# Minibinder variants against a chemotaxis protein from Gammaproteobacteria

Target, possibly one domain of the full protein: MTSSHTNNDDILTSKSDLLHVKETISMLYLAVCQIEASIKDSNNSVDALTTSFTDLAKHSQEVDEHVQAMNDLSELNDIKRQVSETSTEMQGKINQAITAFQFYDRVSQRLDHVARNLEKVSDVIGNPDDINNPSIWANIQNEVKNSYSMESERIMFEHIMRGASVKEALEIYQHHFSQEEVGEDDGDEVELF

Starting binder, 63 residues: MFFNFSNKPLSKEEFREALEEAREMNGGKLSLEAFLKVLLRKAIKKGDEEIAKAALIALKYIQ

The predicted pose of the binder on its target:
Amino acid sequence: MTSSHTNNDDILTSKSDLLHVKETISMLYLAVCQIEASIKDSNNSVDALTTSFTDLAKHSQEVDEHVQAMNDLSELNDIKRQVSETSTEMQGKINQAITAFQFYDRVSQRLDHVARNLEKVSDVIGNPDDINNPSIWANIQNEVKNSYSMESERIMFEHIMRGASVKEALEIYQHHFSQEEVGEDDGDEVELF
Amino acid sequence: MFFNFSNKPLSKEEFREALEEAREMNGGKLSLEAFLKVLLRKAIKKGDEEIAKAALIALKYIQ
Repeated sequence: MTSSHTNNDDILTSKSDLLHVKETISMLYLAVCQIEASIKDSNNSVDALTTSFTDLAKHSQEVDEHVQAMNDLSELNDIKRQVSETSTEMQGKINQAITAFQFYDRVSQRLDHVARNLEKVSDVIGNPDDINNPSIWANIQNEVKNSYSMESERIMFEHIMRGASVKEALEIYQHHFSQEEVGEDDGDEVELF
Repeated sequence: MFFNFSNKPLSKEEFREALEEAREMNGGKLSLEAFLKVLLRKAIKKGDEEIAKAALIALKYIQ
């Protein structure tokens, strides 16, 4: 026996139901965007780590070759200079690896935030007392907005909330992320000890 | 074992595995020293002598 409650008595609540459906869809789109961006950013940080260690190994081999090339005193000062320069380059590669390592950790924290936000949304849609409460949805949006540490993330959030598709938001994210990585250093909060 | 003679360089995915293993070893918190130790172990096991040397150099540098 199917329920007979499919009539027009729900018209008064349809706007409220549409709002909550819209909020849920927006949060799901945002989560997809953040997961996809995080996968790409994670891949980039692992690439940077791999490159830094490969270059470090190459520089170490160059030092060995310079040391093995010592045959007489007339070349000693030039070899010392070459070893000193290579050692400086190796320190630079280690620092680049540290930076990439710390960026990977930051990306991992972003994924944790996504998981927590999805849990919050799931709890709200599963609770009849909460699903129609605009204040709870506004609080979730504010918590998500305030969790961002990068301008590109905030821009992506605003576009999704304005109805952008996942593809559109990711294209905008990648454009601004590239500018932050290359032309701006406002995400460089690396702590070295 | 007779046929695992691959001296392949560590792959990008193996670097990622080392990062995640180090996090698990350190209670969910990422530690550079733990990562370098895991990377060294993986490099030695796979026969990637170049990355093993690089990991040792980095370990000495951060001490």

All structures and binding outcomes on this page are computed, not measured in an experiment.

1. The first variant carries K53E and A54E, neighbours on the binder's helix 3. In the incumbent, here the starting design, K53 forms a salt bridge with target D64, and A54 packs against target L56 and A57. Predicted verdict: a severely impaired binder. The incumbent stays. The model finds no dependable placement for the variant, so there are no new contacts to read. K53E sets a negative charge near the negative D64, and repulsion there is a likely contributor.

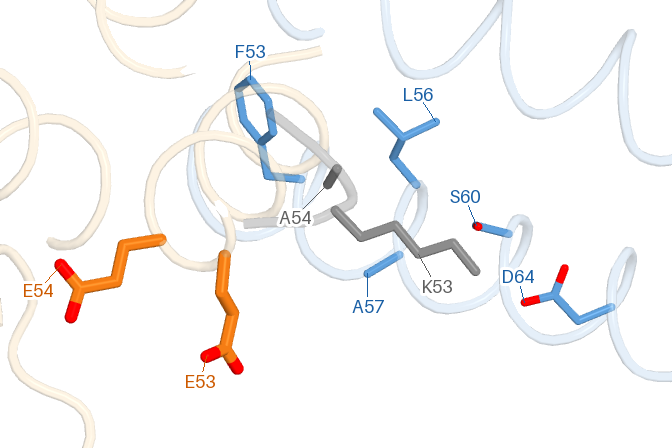
Close-up of K53E and A54E laid onto the earlier design's pose, with the old side chains gray, the new ones orange and target residues F53, L56, A57, S60 and D64 blue. In every panel, a dashed line is a polar contact in that particular model; the discussion ignores those that don't recur across predictions.

2. This variant combines F15T and R23S, both on helix 1. F15 packs against target T50 and F53, while R23 hydrogen-bonds to target S108. Owing to F15T and R23S, the complex is predicted to weaken greatly, and the incumbent is kept. No reliable pose emerges. Both new side chains are much smaller than the old ones, so they probably leave contacts unfilled, though the pair cannot be separated.

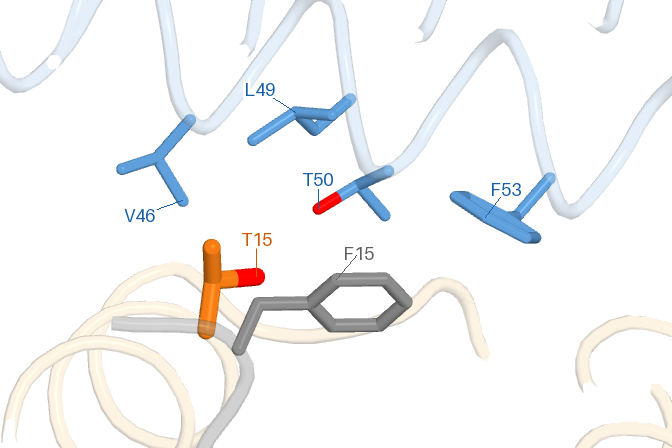
Close-up of F15T laid onto the earlier design's pose, with target residues V46, L49, T50 and F53.

3. Here the substitutions are R16Q on helix 1 and L39V on helix 2. R16 hydrogen-bonds to target S42 and N43 and packs against V46; L39 packs against target F53. Together, R16Q and L39V are predicted to weaken binding, plainly but less drastically than the changes in variants 1 and 2. The incumbent remains. The variant's pose is too uncertain to show what replaces the old contacts. Glutamine is still polar but shorter and uncharged, and valine is smaller than leucine, so lost reach is a plausible reason.

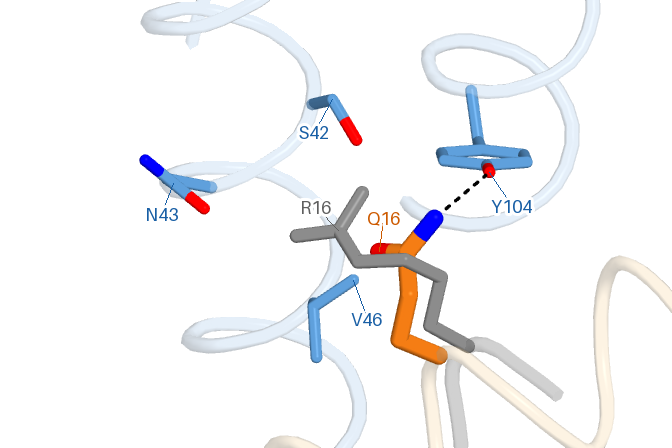
Close-up of R16Q, with target residues S42, N43, V46 and Y104.

4. Two helix 3 positions change: E50V and K53I. E50 makes only marginal contact with target A57, and K53 holds the salt bridge with D64. Predicted effect of E50V and K53I: strongly unfavorable for binding, so the incumbent is unchanged. The interface cannot be modelled with confidence. Isoleucine has no charge to offer D64, which may account for much of the loss.

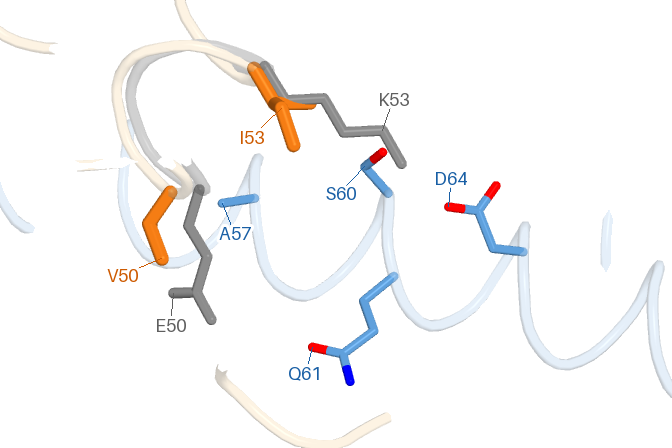
Close-up of E50V and K53I laid onto the earlier design's pose, with target residues A57, S60, Q61 and D64.

5. This variant pairs F15L on helix 1 with S31V in the loop before helix 2. F15 packs against target T50 and F53; S31 is only just within reach of target F101. After F15L and S31V, the predicted affinity for the target is far lower, and the incumbent stands. No trustworthy pose is available. Leucine keeps the greasy character of position 15 but loses the aromatic ring, which suggests that the ring matters; S31V may also contribute.

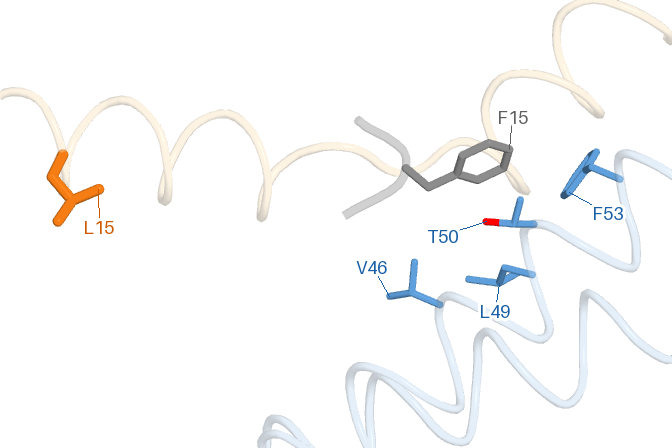
Close-up of F15L laid onto the earlier design's pose, with target residues V46, L49, T50 and F53.

6. Four substitutions come together: K12Y and R16I on helix 1, S31M in the loop and F35L on helix 2. K12 has a salt bridge with target D47, a hydrogen bond to the backbone of N43, and packing on N43, V46 and D47. R16 bonds to S42 and N43 and packs on V46, S31 grazes F101, and F35 packs on F53 and F101. Predicted verdict: a badly impaired binder, not carried forward. Its pose is unresolved. K12Y and R16I remove two positive charges, one of them paired with D47, which is a likely part of the problem.

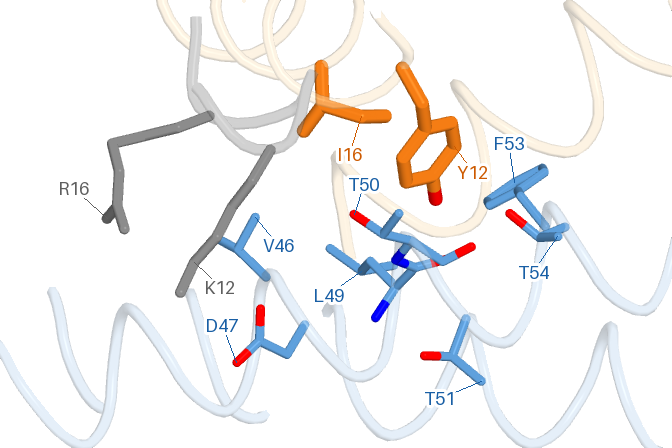
Close-up of K12Y and R16I laid onto the earlier design's pose, with target residues V46, D47, L49, T50, T51, F53 and T54.

7. The substitutions are L32M on helix 2 and Y61L near the end of helix 3. L32 packs against target I98 and F101, and Y61 against Q91 and I94. Owing to L32M and Y61L, the complex is predicted to strengthen, and this variant becomes the incumbent. M32 keeps both of the old contacts, while L61 keeps I94 and gives up Q91. These contacts alone do not explain the gain.

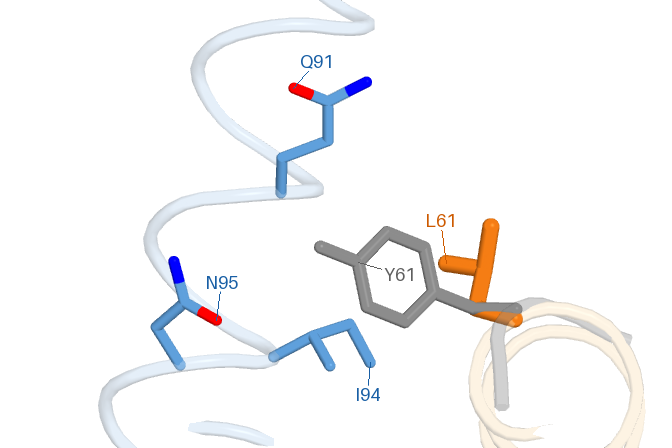
Close-up of Y61L, with target residues Q91, I94 and N95.

8. R16L on helix 1 is joined by S31R in the loop. R16 still hydrogen-bonds to target S42 and N43 and packs on V46; S31 remains at the edge of F101. The combination of R16L and S31R is predicted to weaken binding severely, leaving the incumbent in place. The model offers no clear pose. Leucine cannot form hydrogen bonds with S42 and N43 through its side chain, a probable cost.

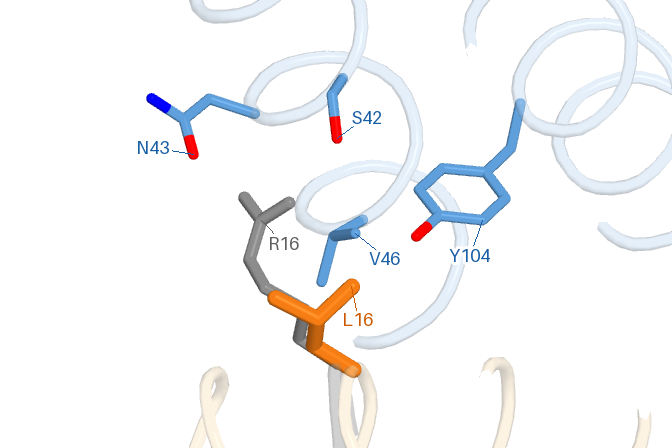
Close-up of R16L, with target residues S42, N43, V46 and Y104.

9. This variant changes F15L, L19E and R23L on helix 1 and F35M on helix 2. F15 packs on target T50 and F53, L19 on L49, F101 and Y104, and F35 on F53 and F101. R23 pairs with D105 and hydrogen-bonds to S108. Predicted effect of the four substitutions: very unfavorable for binding, with no change of incumbent. Nothing firm can be said about the new contacts. L19E places a charge in a mostly hydrophobic setting, a likely but not isolated cause.

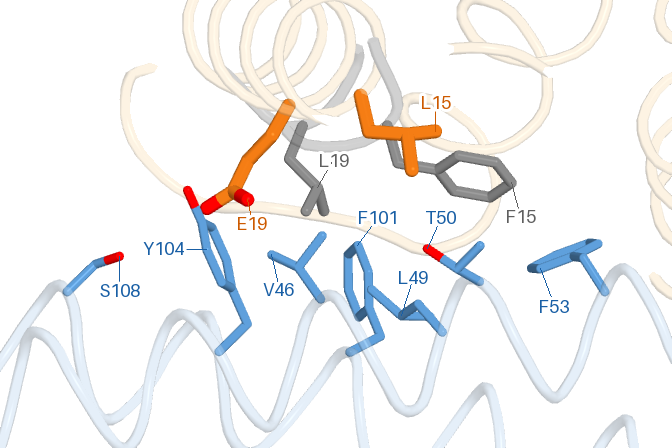
Close-up of F15L and L19E laid onto the earlier design's pose, with target residues V46, L49, T50, F53, F101, Y104 and S108.

10. K12R on helix 1 is combined with M32F, F35W and L36I on helix 2. K12 makes the contacts with N43, V46 and D47 described in variant 6, M32 packs on I98 and F101, F35 on F53 and F101, and L36 on F53. After these four substitutions, the predicted affinity is about the same, and the incumbent is retained. R12 keeps the D47 salt bridge but loses the hydrogen bond to N43. F32 adds I94 and A97, W35 adds L49, and I36 still meets F53. All four keep the general chemistry of the old residues, which fits the small net change.

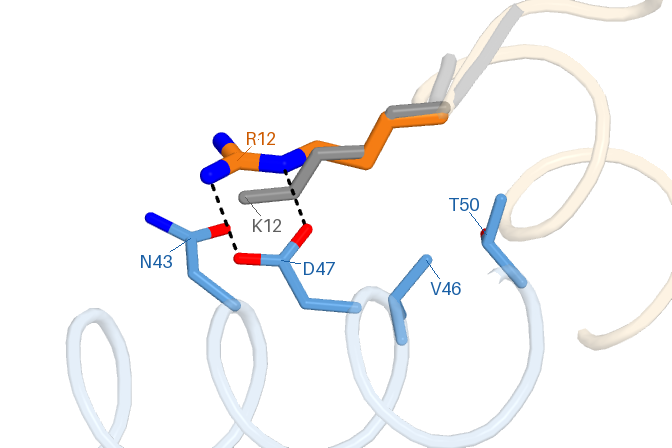
Close-up of K12R, with target residues N43, V46, D47 and T50.

11. K12R returns, now with F15N and R16M on helix 1 and A58Y on helix 3. K12 pairs with D47, F15 packs on T50 and F53, R16 bonds to S42 and N43, and A58 packs on F53. Predicted verdict: a greatly impaired binder, so the incumbent holds. Again the pose is unreliable. K12R is tolerated in variant 10, so suspicion falls on the other three; F15N, for one, swaps an aromatic side chain for a polar one.

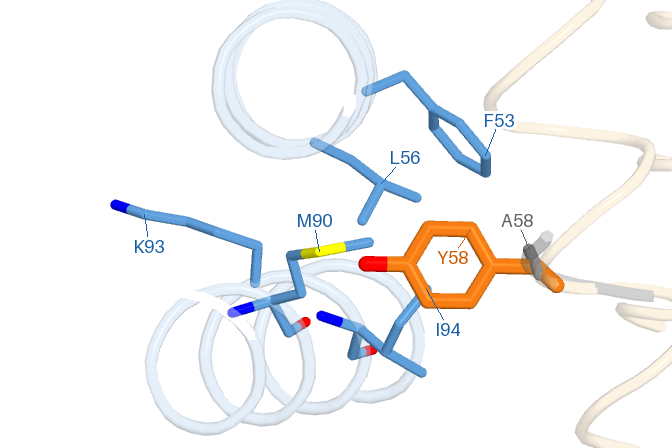
Close-up of A58Y laid onto the earlier design's pose, with target residues F53, L56, M90, K93 and I94.

12. This variant has F15L and R23K on helix 1, plus E50W and A54V on helix 3. F15 packs on T50 and F53, R23 contacts D105 and S108, E50 just brushes A57, and A54 packs on L56 and A57. Owing to these substitutions, the complex is predicted to weaken sharply, and the incumbent is untouched. No pose can be trusted. E50W and A54V both add bulk near A57, so crowding is possible, but F15L is an equally open suspect.

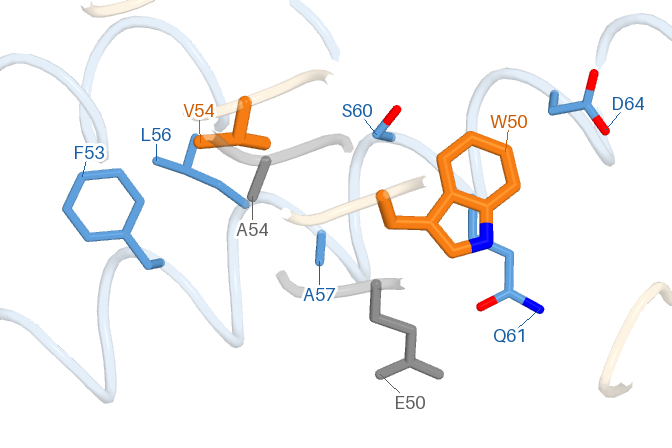
Close-up of E50W and A54V, with target residues F53, L56, A57, S60, Q61 and D64.

13. E20K on helix 1 comes with M32L on helix 2. E20 hydrogen-bonds to target Y104, and M32 packs on I98 and F101. E20K with M32L is predicted to weaken binding drastically; the incumbent remains. The new contacts are unresolved. M32L only restores the starting residue, so the charge reversal at position 20 is the likelier cause.

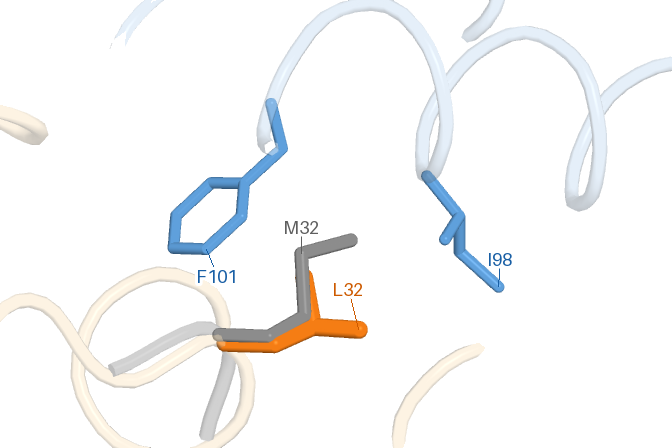
Close-up of M32L, with target residues I98 and F101.

14. R23K on helix 1 joins I51M, A55V and A58V on helix 3. R23 pairs with D105 and bonds to S108; I51 and A58 pack on F53, which A55 hardly reaches. Predicted effect of the four substitutions: favorable for binding, and the variant becomes the incumbent. K23 keeps S108 but not D105, while M51, V55 and V58 all pack on F53. F15 and F35 gain L49, although F35 and L39 lose F53 and K12 loses its packing on N43. The larger hydrophobic side chains at 55 and 58 probably help cover F53.

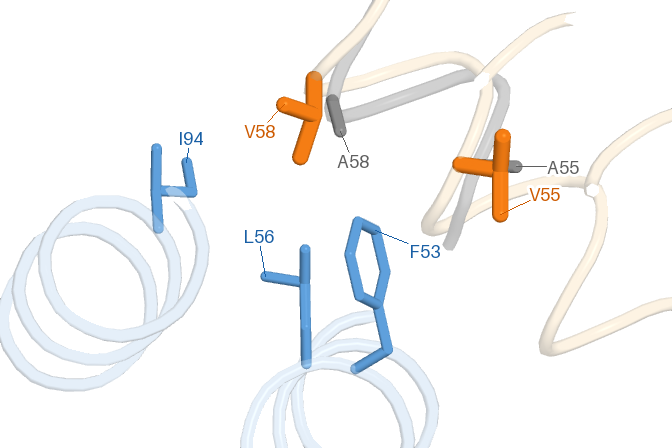
Close-up of A55V and A58V, with target residues F53, L56 and I94.

15. The substitutions are R16F, L19A and K23L on helix 1 and E50R on helix 3. R16 bonds to S42 and N43, L19 packs on L49, F101 and Y104, K23 bonds to S108, and E50 now packs on Q61. After these changes, the predicted affinity for the target is much lower, and the incumbent stays. The pose is not dependable. L19A shrinks a side chain that meets three target residues, one probable loss among several.

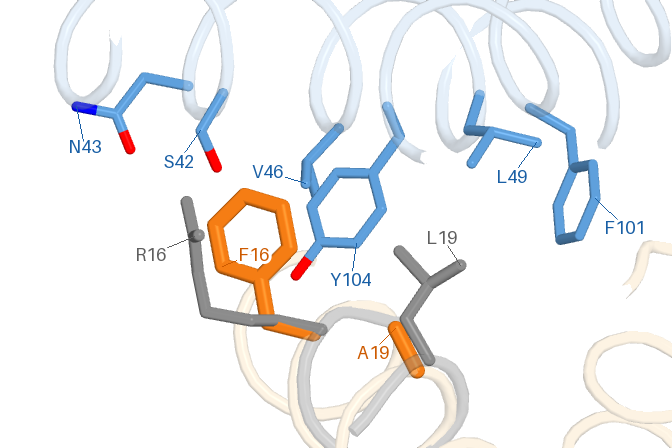
Close-up of R16F and L19A laid onto the earlier design's pose, with target residues S42, N43, V46, L49, F101 and Y104.

16. E20I on helix 1 is paired with L61A on helix 3. E20 hydrogen-bonds to Y104, and L61 packs on I94. Predicted verdict: an improved binder, which becomes the incumbent. I20 and A61 themselves keep only slight contact with Y104 and I94. Elsewhere, L39 regains F53 and I57 gains L56 and I94, while R16 loses V46. The added hydrophobic contacts may outweigh the losses.

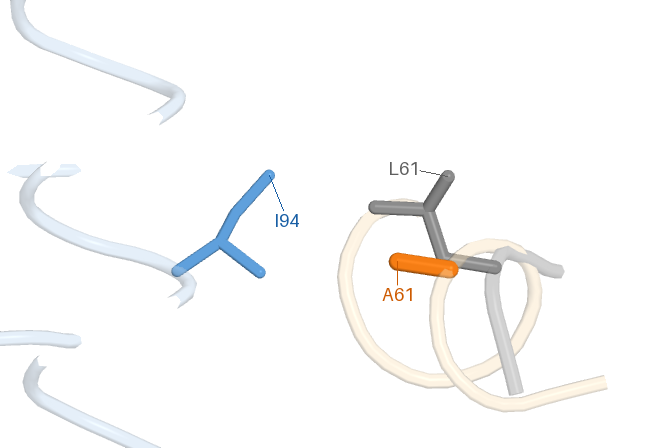
Close-up of L61A, with target residue I94.

Variant 16 is the best design of the run, predicted to bind far better than the start. It combines E20I, R23K, L32M, I51M, A55V, A58V and Y61A.

Final binder: MFFNFSNKPLSKEEFREALIEAKEMNGGKLSMEAFLKVLLRKAIKKGDEEMAKAVLIVLKAIQ

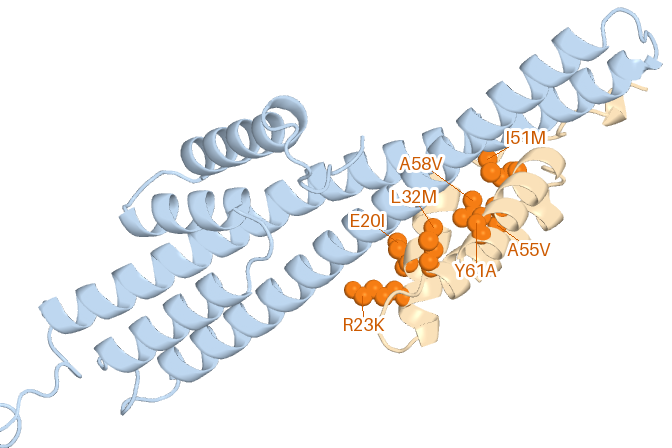
The whole final complex, with the target pale blue, the binder pale orange and the side chains that differ from the start shown as orange spheres.

What this target wants from a binder, as far as the predictions go, is a hydrophobic core framed by positive charges. Every variant combines substitutions, so these lessons are tendencies rather than isolated effects.

The core faces target L49, F53, I98, F101 and Y104. The predictions favor phenylalanine at binder position 15, where threonine, asparagine and leucine appear only in failed combinations, and leucine at 19, where glutamate and alanine do no better. Position 35 seems to want a large aromatic: tryptophan is tolerated, while leucine and methionine occur only in failures. Methionine suits 32 and 51, and valine suits 55 and 58.

Around the core, the predictions favor a positive charge at 12 facing D47, at 53 facing D64, and at 23 near S108 and the acids D105 and D112. Arginine is best kept at 16, beside S42 and N43; all five replacements tried there come with losses.

The patterns to avoid are a negative or uncharged residue at 53, a positive one at 20, and added bulk or charge at 54, where alanine meets L56 and A57. Position 61 accepts a small side chain.